The target was the UPF0352 protein Shal_2512 from Shewanella halifaxensis. Its binding site ran along the C-terminal helix, where nonpolar side chains lie beside lysines and glutamines, and took in a loop near the N-terminus. The binder was a helical miniprotein of 93 residues. All structures were computed, and every effect on binding was judged from a model's assessment of the interface, not from measurement.

Target sequence: MAIQSKYSNTQVESIIAELLAVLEKHQAPTDLSLMALGNCVTHLLQNKVPAESRKVVTEQFAKALSQSVKTN

Starting binder sequence: MSEKEKVLEELEIMREILKFMREIIENEDDPSAKELLAIIDDLMSDIEELIEKIKKSGDELPDDIYILVELLIWMFNSLVKAVIKYIKKKLSQ

Predicted complex (target, then binder):
């Protein structure tokens, strides 16, 4: 059983598809793609997460990424 | 039901599902099962910590709490998929 995010699966999948299409359009190899996406995440964390919470949120994001790669 | 109560209920449900998944695989002794059990236990700990943080909050939850909830849901759904895949593999052996 999956727990439902407040965002629909359709909305999330559409955003993912558009992001990947941008990388494909630029023919970005894996190293460039990861650098670009990493800088996007950094930008959001720096500008959308309050300073006092930034360390905790960053650490949970990194954990979520690591776990998702490891288990799937 | 308040937003705080809705978030707490969702976290409790995730915790209960994790307990159930843990019971299903806890007696498996292979390295894959041991790795999944460690991830289950770690995620349960993270959920407990967030529940306690939310209980200390007032009725309005700060934005960072909502971000953390979505990250926990992401980790939870990834883990559920992995546990199901493991169980299917064991049943086909």
């Amino acid at each position: 059983m999956a727990i439902q995010s407040k965002y629909s699966n359709t909305q999330v999948e559409s955003i993912i598809a558009e992001l990947l299409a941008v990388l494909e359009k630029h023919q970005a190899p894996t190293d460039l793609s990861l650098m670009a996406l990493g800088n996007c995440v950094t930008h959001l964390l720096q500008n959308k997460v309050p300073a006092e919470s930034r360390k905790v949120v960053t650490e949970q994001f990194a954990k979520a990424l690591s776990q998702s790669v490891k288990t799937n | 039901m308040s937003e705080k109560e809705k978030v707490l209920e969702e976290l409790e449900i995730m915790r209960e599902i994790l307990k159930f998944m843990r019971e299903i695989i806890e007696n498996e002794d292979d390295p894959s099962a041991k790795e999944l059990l460690a991830i289950i236990d770690d995620l349960m700990s993270d959920i407990e910590e967030l529940i306690e943080k939310i209980k200390k909050s007032g009725d309005e939850l700060p934005d960072d709490i909502y971000i953390l909830v979505e990250l926990l849901i992401w980790m939870f759904n990834s883990l559920v998929k992995a546990v199901i895949k493991y169980i299917k593999k064991k049943l086909s052996q």

At the start, the binder's third helix made most of the contacts, laying Leu68, Leu71, Trp74 and Met75 along the target helix from Val56 to Ser68. The binder's second helix offered acidic side chains to the target's Lys63 and Lys70, and its first helix met the target's Ile3. Each trial mutated the working design, meaning the best design up to that point.

## Trial 1: L36P/V80T

The mutations L36P/V80T left predicted binding about the same. Position 36, in the binder's second helix, had no lasting contact with the target as either leucine or proline. Val80, in the third helix, only grazed the target's Met1, and threonine lost that touch. Proline can disrupt a helix, but no cost showed at the interface. The starting sequence remained the working design.

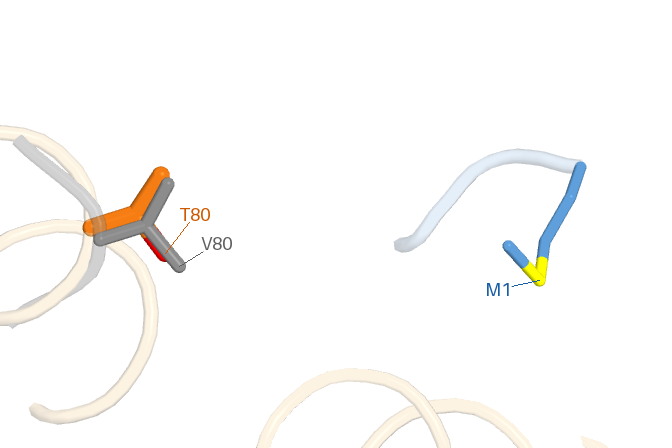
The V80T mutation near the target's Met1, with the old side chain in gray, the new one in orange and target residues in blue. The close-ups each come from a single predicted structure, whose polar contacts are dashed; the text follows the consensus of the predictions, so the two can differ.

## Trial 2: F20K/K85N

F20K/K85N had no appreciable effect on predicted binding and was not kept. Neither position 20 in the first helix nor position 85 in the third engaged the target, before or after. That probably explains why even trading an aromatic ring for a charge went unnoticed.

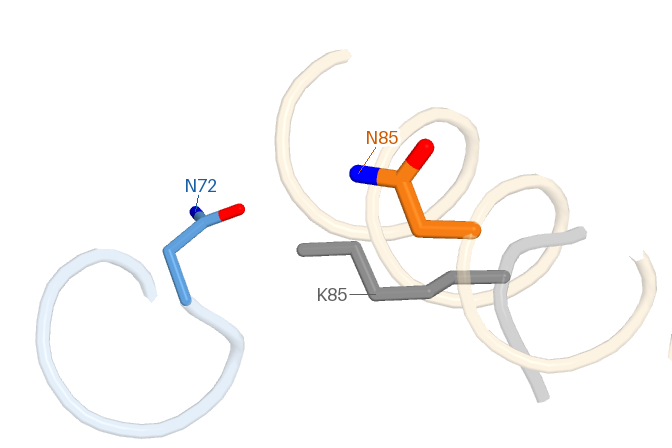
The K85N mutation, shown with the target's Asn72.

## Trial 3: F76H

With F76H, predicted binding held level. The binder's Phe76, in the third helix, rested against the target's Ile3. Histidine did the same, and neighboring Asn77 also came to lie against Ile3. A smaller, more polar ring apparently served equally well here, but with no gain, phenylalanine stayed.

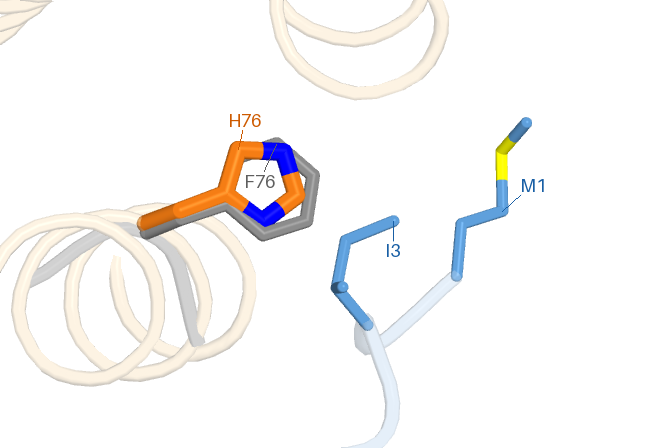
The F76H mutation beside the target's Met1 and Ile3.

## Trial 4: V80A/K85N

V80A/K85N was neither a better nor a poorer predicted binder. Alanine at binder position 80 brushed the target's Met1 as lightly as valine had, and Asn85 stayed clear of the target. With the contacts essentially unaltered, the pair was set aside.

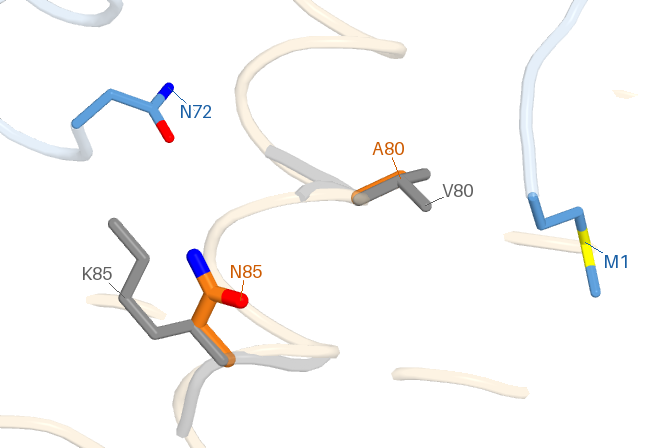
The V80A/K85N mutations, with the target's Met1 and Asn72.

## Trial 5: V80A/A82S

Predicted binding was about unchanged by V80A/A82S, and neither mutation was retained. Ala80 again only skimmed the target's Met1. Late in the binder's third helix, Ala82 sat against the target's Thr71, and serine kept that contact while adding a hydrogen bond to the Thr71 backbone. A new hydrogen bond need not pay off, since both partners must give up bonds to water to form it.

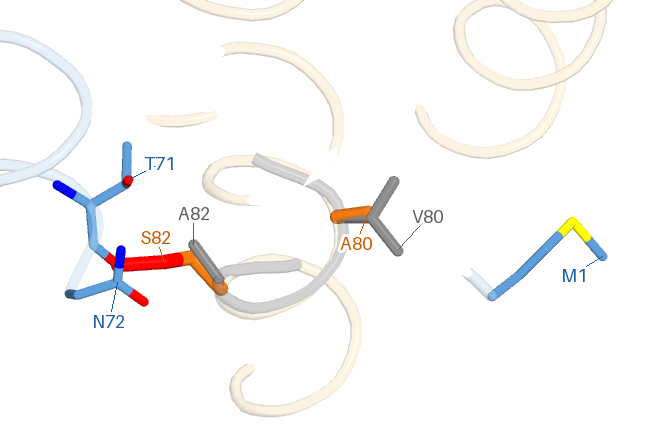
The V80A/A82S mutations near the target's Met1, Thr71 and Asn72.

## Trial 6: Y66L/K81A

Y66L/K81A made no real difference to predicted binding. In the binder's third helix, tyrosine and leucine at position 66 both made only glancing contact with the target's Lys6, and shortening Lys81 to alanine removed a faint touch on the target's Asn72. The binder's Glu70 also lost its hydrogen bond to the Lys6 backbone, without evident cost. The working design stayed as it was.

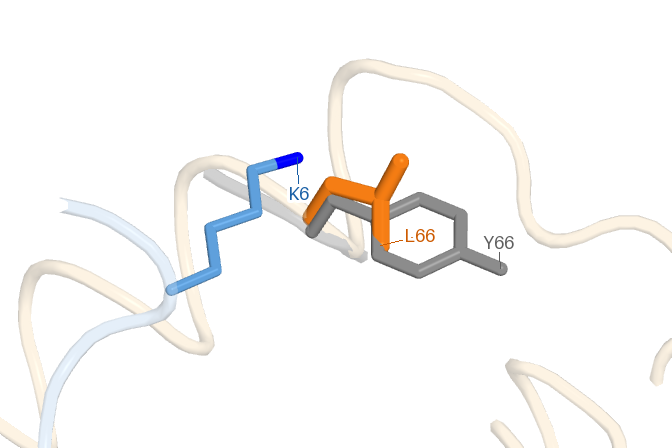
The Y66L mutation next to the target's Lys6.

## Trial 7: K85N

On its own, K85N was neutral for predicted binding and was not adopted. Neither side chain at this binder position held a contact with the target, so the lysine's positive charge seemed to contribute little.

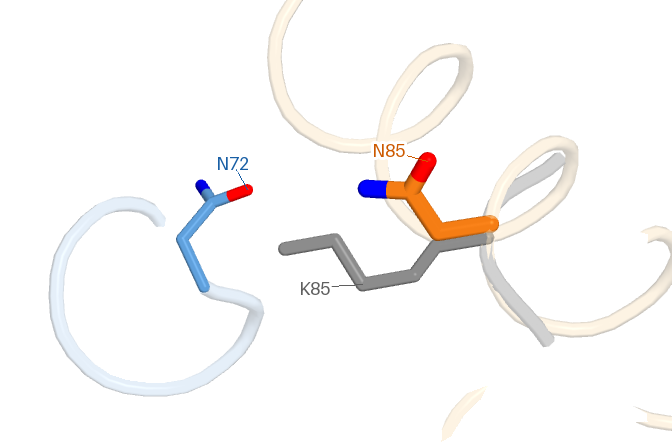
The K85N mutation, drawn with the target's Asn72.

## Trial 8: I39D

I39D was predicted to strengthen binding and became the working design. Ile39, in the binder's second helix, had leaned on the target's Gln67. Aspartate instead formed a salt bridge with the target's Lys70. Because this mutation came alone, the gain belonged to it, and the likely reason was that a carboxylate suited this polar, positively charged patch better than a hydrocarbon did.

Nearby contacts shifted too. The binder's Ser78 and Leu79 settled against Gln67, and Ser78 exchanged its side-chain hydrogen bond to Thr71 for one involving the backbone. The binder's Glu35 no longer lay closely against Lys70, and Trp74 lost its hydrogen bond to the target's Ser68.

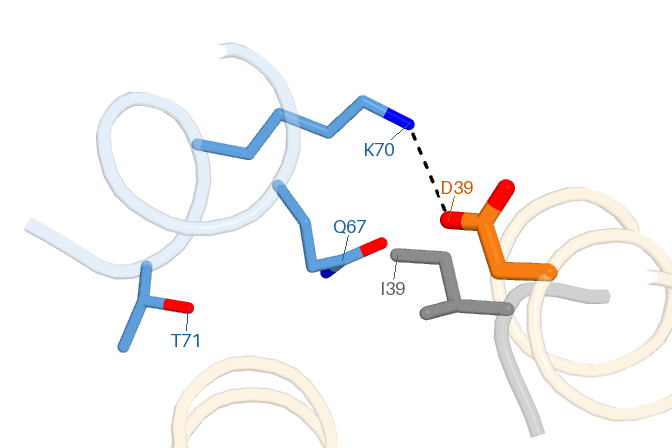
The I39D mutation among the target's Gln67, Lys70 and Thr71.

## Trial 9: K85N

Applied to the design carrying Asp39, K85N left predicted binding where it stood. Binder position 85 now came just within reach of the target's Thr71, but the contact was marginal for both lysine and asparagine. Lysine was retained.

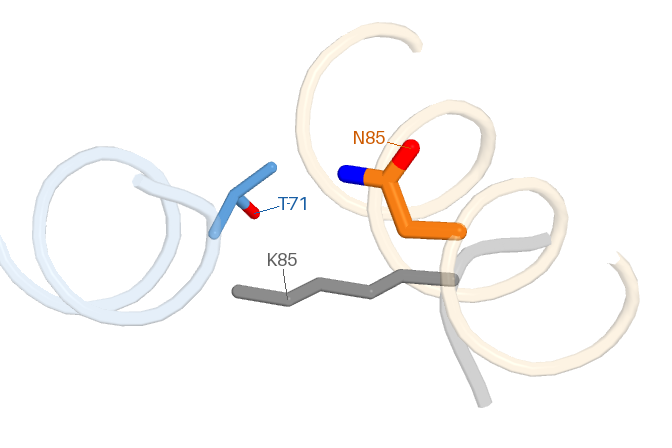
The K85N mutation near the target's Thr71.

## Trial 10: D42S/M75T

D42S/M75T gave a better predicted binder, and both mutations were carried forward. In the binder's second helix, Asp42 had formed a salt bridge with the target's Lys63, which serine replaced with a hydrogen bond. In the third helix, Met75 had stretched across the target's Lys63, Ala64 and Gln67. The shorter threonine gave up Lys63, stayed against the other two, and hydrogen-bonded to the Ala64 backbone.

Threonine offers both a methyl group and a hydroxyl, which may have suited a close approach to the target helix. Serine may have eased the crowding of negative charge between the binder's Asp39 and Asp46. Neither was tested alone, so the credit could not be divided.

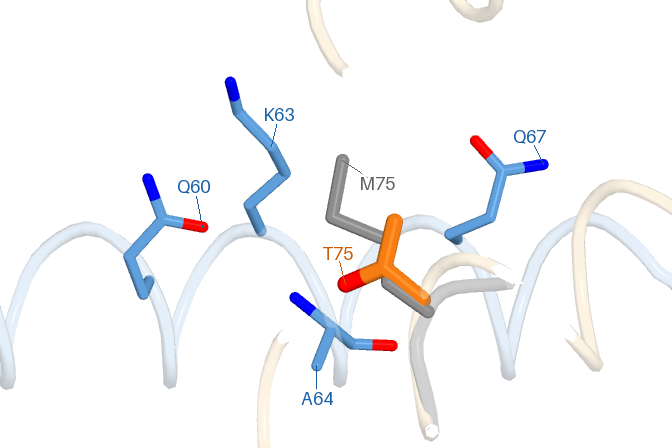
The M75T mutation facing the target's Gln60, Lys63, Ala64 and Gln67.

## Trial 11: D64R/S78F

D64R/S78F was predicted to weaken binding greatly and was discarded. Near the start of the binder's third helix, Arg64 kept the contact and hydrogen bond that aspartate had made with the target's Ser53. Phe78 kept serine's contacts and also pressed against the target's Thr71.

Elsewhere, the binder's Trp74 drew away from the target's Ser68, Thr75 moved its hydrogen bond from the Ala64 backbone to Gln60, and Leu72 met Gln60 while Asp46 lost its hydrogen bond there. A rigid ring at position 78 may have disturbed the seating of the helix, or the charge reversal at 64 may have been unfavorable against this lysine-bearing helix. The paired trial could not separate these possibilities.

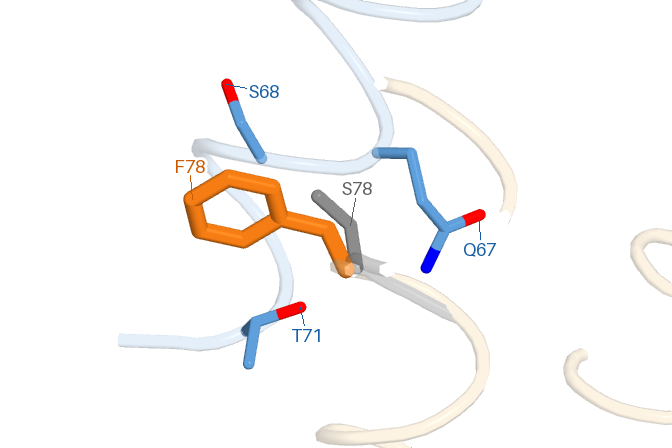
The S78F mutation against the target's Gln67, Ser68 and Thr71.

## Trial 12: I13F/V80M

I13F/V80M scarcely altered predicted binding. In the binder's first helix, Ile13 by now only brushed the target's Ile3, and phenylalanine made fuller contact. Met80 lost valine's faint touch on Met1. The extra nonpolar contact with the target's N-terminal loop brought no net gain, and the pair was dropped.

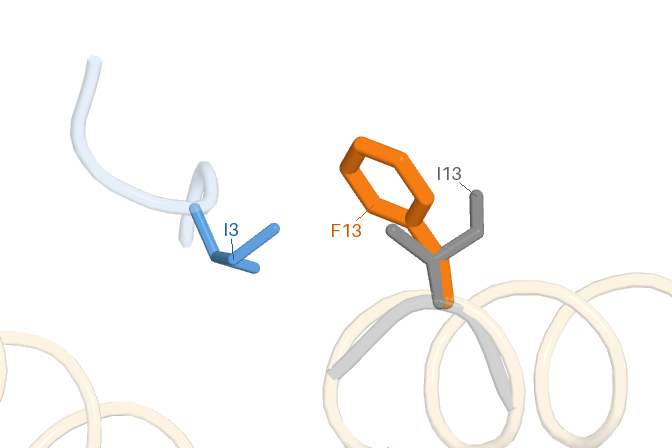
The I13F mutation beside the target's Ile3.

## Trial 13: D64E/S78E

For D64E/S78E, predicted binding was comparable to that of the working design, which was kept. The binder's Glu64 lost the hydrogen bond to the target's Ser53 but lay against both Ser53 and Pro50. Glu78 preserved serine's contacts and added a hydrogen bond to the target's Asn72. The binder's Ala82 gained contact with Thr71, while Ile67 parted from Val57.

These same positions had fared much worse with arginine and phenylalanine. Since both accepted a longer, flexible acidic side chain, length alone seemed an unlikely cause of that earlier loss.

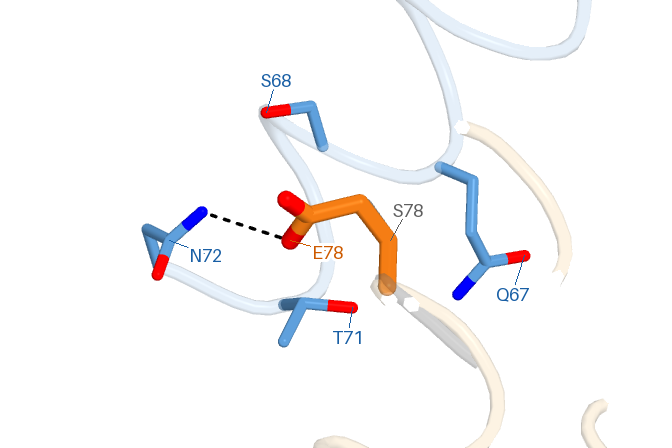
The S78E mutation with the target's Gln67, Ser68, Thr71 and Asn72.

## Trial 14: E10N

E10N neither boosted nor diminished predicted binding. Glu10, in the binder's first helix, had rested on the target's Ile3, which the shorter, uncharged asparagine hardly reached. The contact appeared dispensable, though glutamate stayed in the working design.

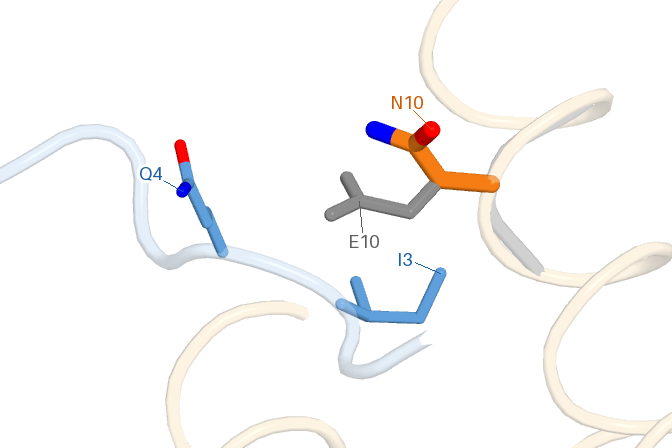
The E10N mutation near the target's Ile3 and Gln4.

## Trial 15: E10I

With E10I, predicted binding was again much the same, and the mutation was not kept. Isoleucine might seem a natural partner for the target's Ile3, yet it made only a passing contact. Acidic, neutral polar and nonpolar side chains had thus all performed alike at binder position 10.

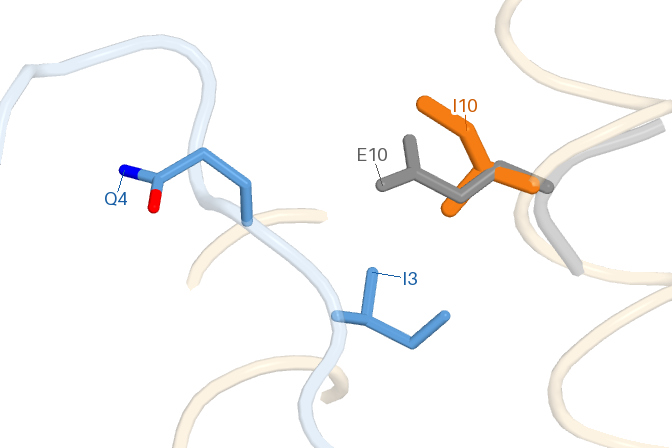
The E10I mutation near the target's Ile3 and Gln4.

## Trial 16: L43T/A82Q

L43T/A82Q was predicted to boost binding and became the working design. Position 43, in the binder's second helix, did not engage the target as either residue. Ala82 had only skirted the target's Gln67 and Thr71, whereas glutamine hydrogen-bonded to both the side chain and backbone of Gln67 and lay against Lys70 and Thr71.

The binder's Asp39 also gained contact and a hydrogen bond with Gln67, and Trp74 recovered its hydrogen bond to Ser68. In exchange, Thr75 eased away from Ala64, and Ser78 lost its contact with Ser68 and its backbone hydrogen bond to Thr71. Glutamine's reach, with an amide able to both donate and accept hydrogen bonds, offered a plausible explanation, since the shorter serine had brought no gain in an earlier design. An indirect contribution from Thr43 could not be excluded.

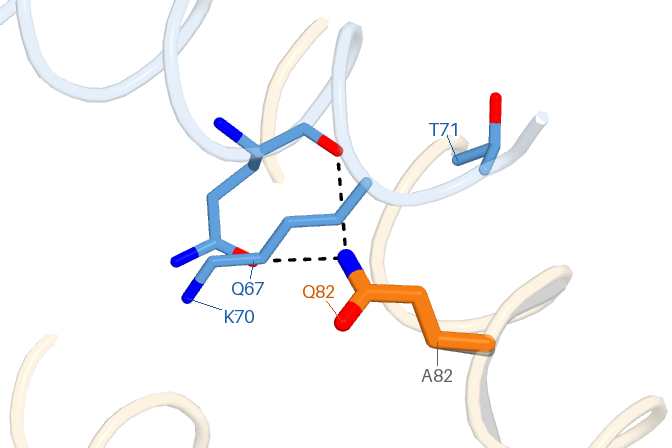
The A82Q mutation alongside the target's Gln67, Lys70 and Thr71.

## Trial 17: D39E/L71Q

D39E/L71Q produced a far poorer predicted binder and was rejected. The binder's Glu39 reproduced aspartate's interactions with the target's Gln67 and Lys70. Gln71, in the middle of the third helix, still met the target's Gln60 and Phe61 and added a hydrogen bond to the Val57 backbone. Meanwhile, the binder's Ile73 lost contact with Gln4, and Thr75 with Gln67.

Placing a polar amide against Phe61, where leucine had supplied a hydrophobic surface, was the likelier problem, because one hydrogen bond may not repay the cost of shedding water. The longer side chain at position 39 could also have played a part.

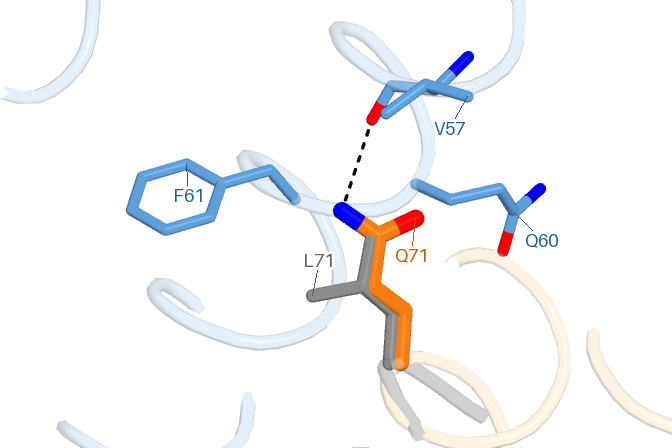
The L71Q mutation facing the target's Val57, Gln60 and Phe61.

## Trial 18: W74F

W74F was predicted to diminish binding sharply, so tryptophan stayed. At the center of the binder's third helix, Trp74 had spanned the target's Phe61, Ala64, Leu65 and Ser68 and hydrogen-bonded to Ser68. Phenylalanine reached only Ala64 and Ser68, and it lacks the ring NH needed for that bond. At the edge of the site, the binder's Asn77 met the target's Ala2, while Ile13 left Ile3.

Lost coverage of Phe61 and Leu65 probably mattered most, as the design had improved in trial 8 despite losing the Ser68 hydrogen bond.

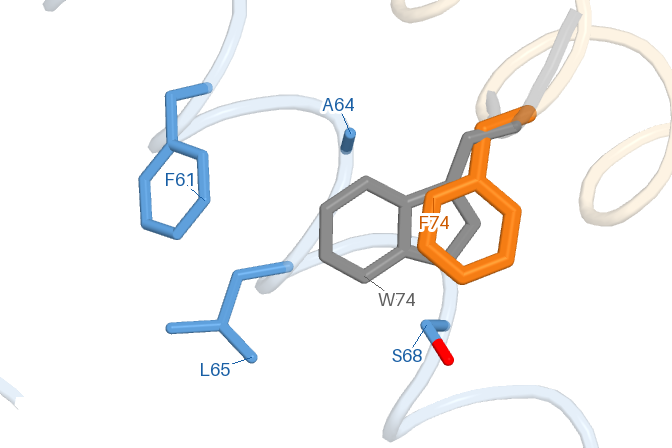
The W74F mutation against the target's Phe61, Ala64, Leu65 and Ser68.

## Trial 19: I13K/K85N

I13K/K85N brought no clear change in predicted binding and was not taken up. The binder's Lys13 lay against the target's Ile3 as isoleucine had, presumably using the hydrocarbon part of its side chain. Position 85 merely traded a slight touch on the target's Asn72 for one on Thr71.

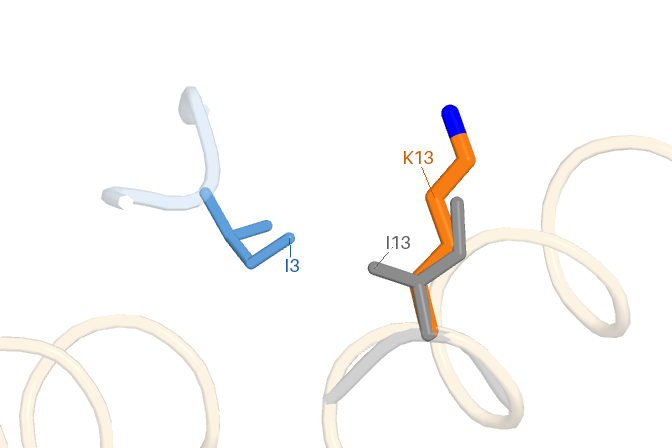
The I13K mutation beside the target's Ile3.

## The resulting design

The best design overall came from trial 16 and carried I39D/D42S/L43T/M75T/A82Q. It was a far better predicted binder than the starting sequence, and its interface was modelled with confidence.

Final binder sequence: MSEKEKVLEELEIMREILKFMREIIENEDDPSAKELLADIDSTMSDIEELIEKIKKSGDELPDDIYILVELLIWTFNSLVKQVIKYIKKKLSQ

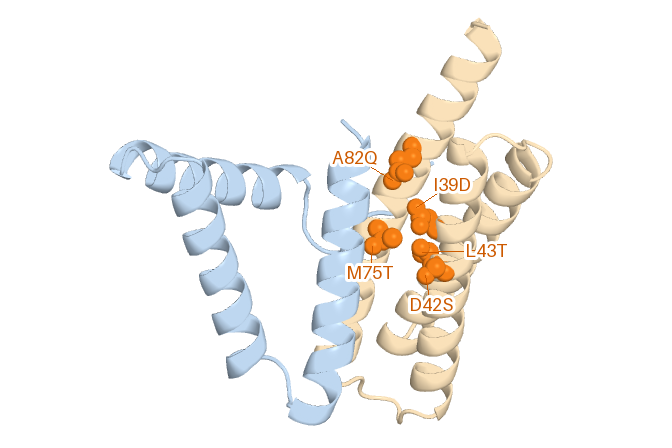
The whole final complex, with the target in pale blue, the binder in pale orange and side chains that differ from the start as orange spheres.

## What the target wanted from a binder

The predictions favored a hydrophobic center on the binder's third helix. Position 74 needed tryptophan's broad ring to cover the target's Phe61 and Leu65, and position 71 appeared to want a nonpolar side chain such as leucine against Phe61. The binder's Ile67 and Leu68 extended this surface to the target's Val57, though neither was varied.

Beside that center, the predictions favored polar partners for the target's Lys63, Gln67 and Lys70. The clearest case was aspartate at binder position 39, opposite Lys70. Small hydroxyl side chains at 42 and 75 were favored as a pair, as was glutamine at 82 together with threonine at 43.

The changes to avoid were shrinking Trp74 to phenylalanine, combining Gln71 with Glu39, and combining Arg64 with Phe78. The substitutions tried at binder positions 10, 13, 66, 76, 80, 81 and 85, around the target's N-terminal loop and C-terminal tip, made little difference. Every predicted gain involved matching polar side chains to the target's C-terminal helix while keeping Leu71 and Trp74 in place.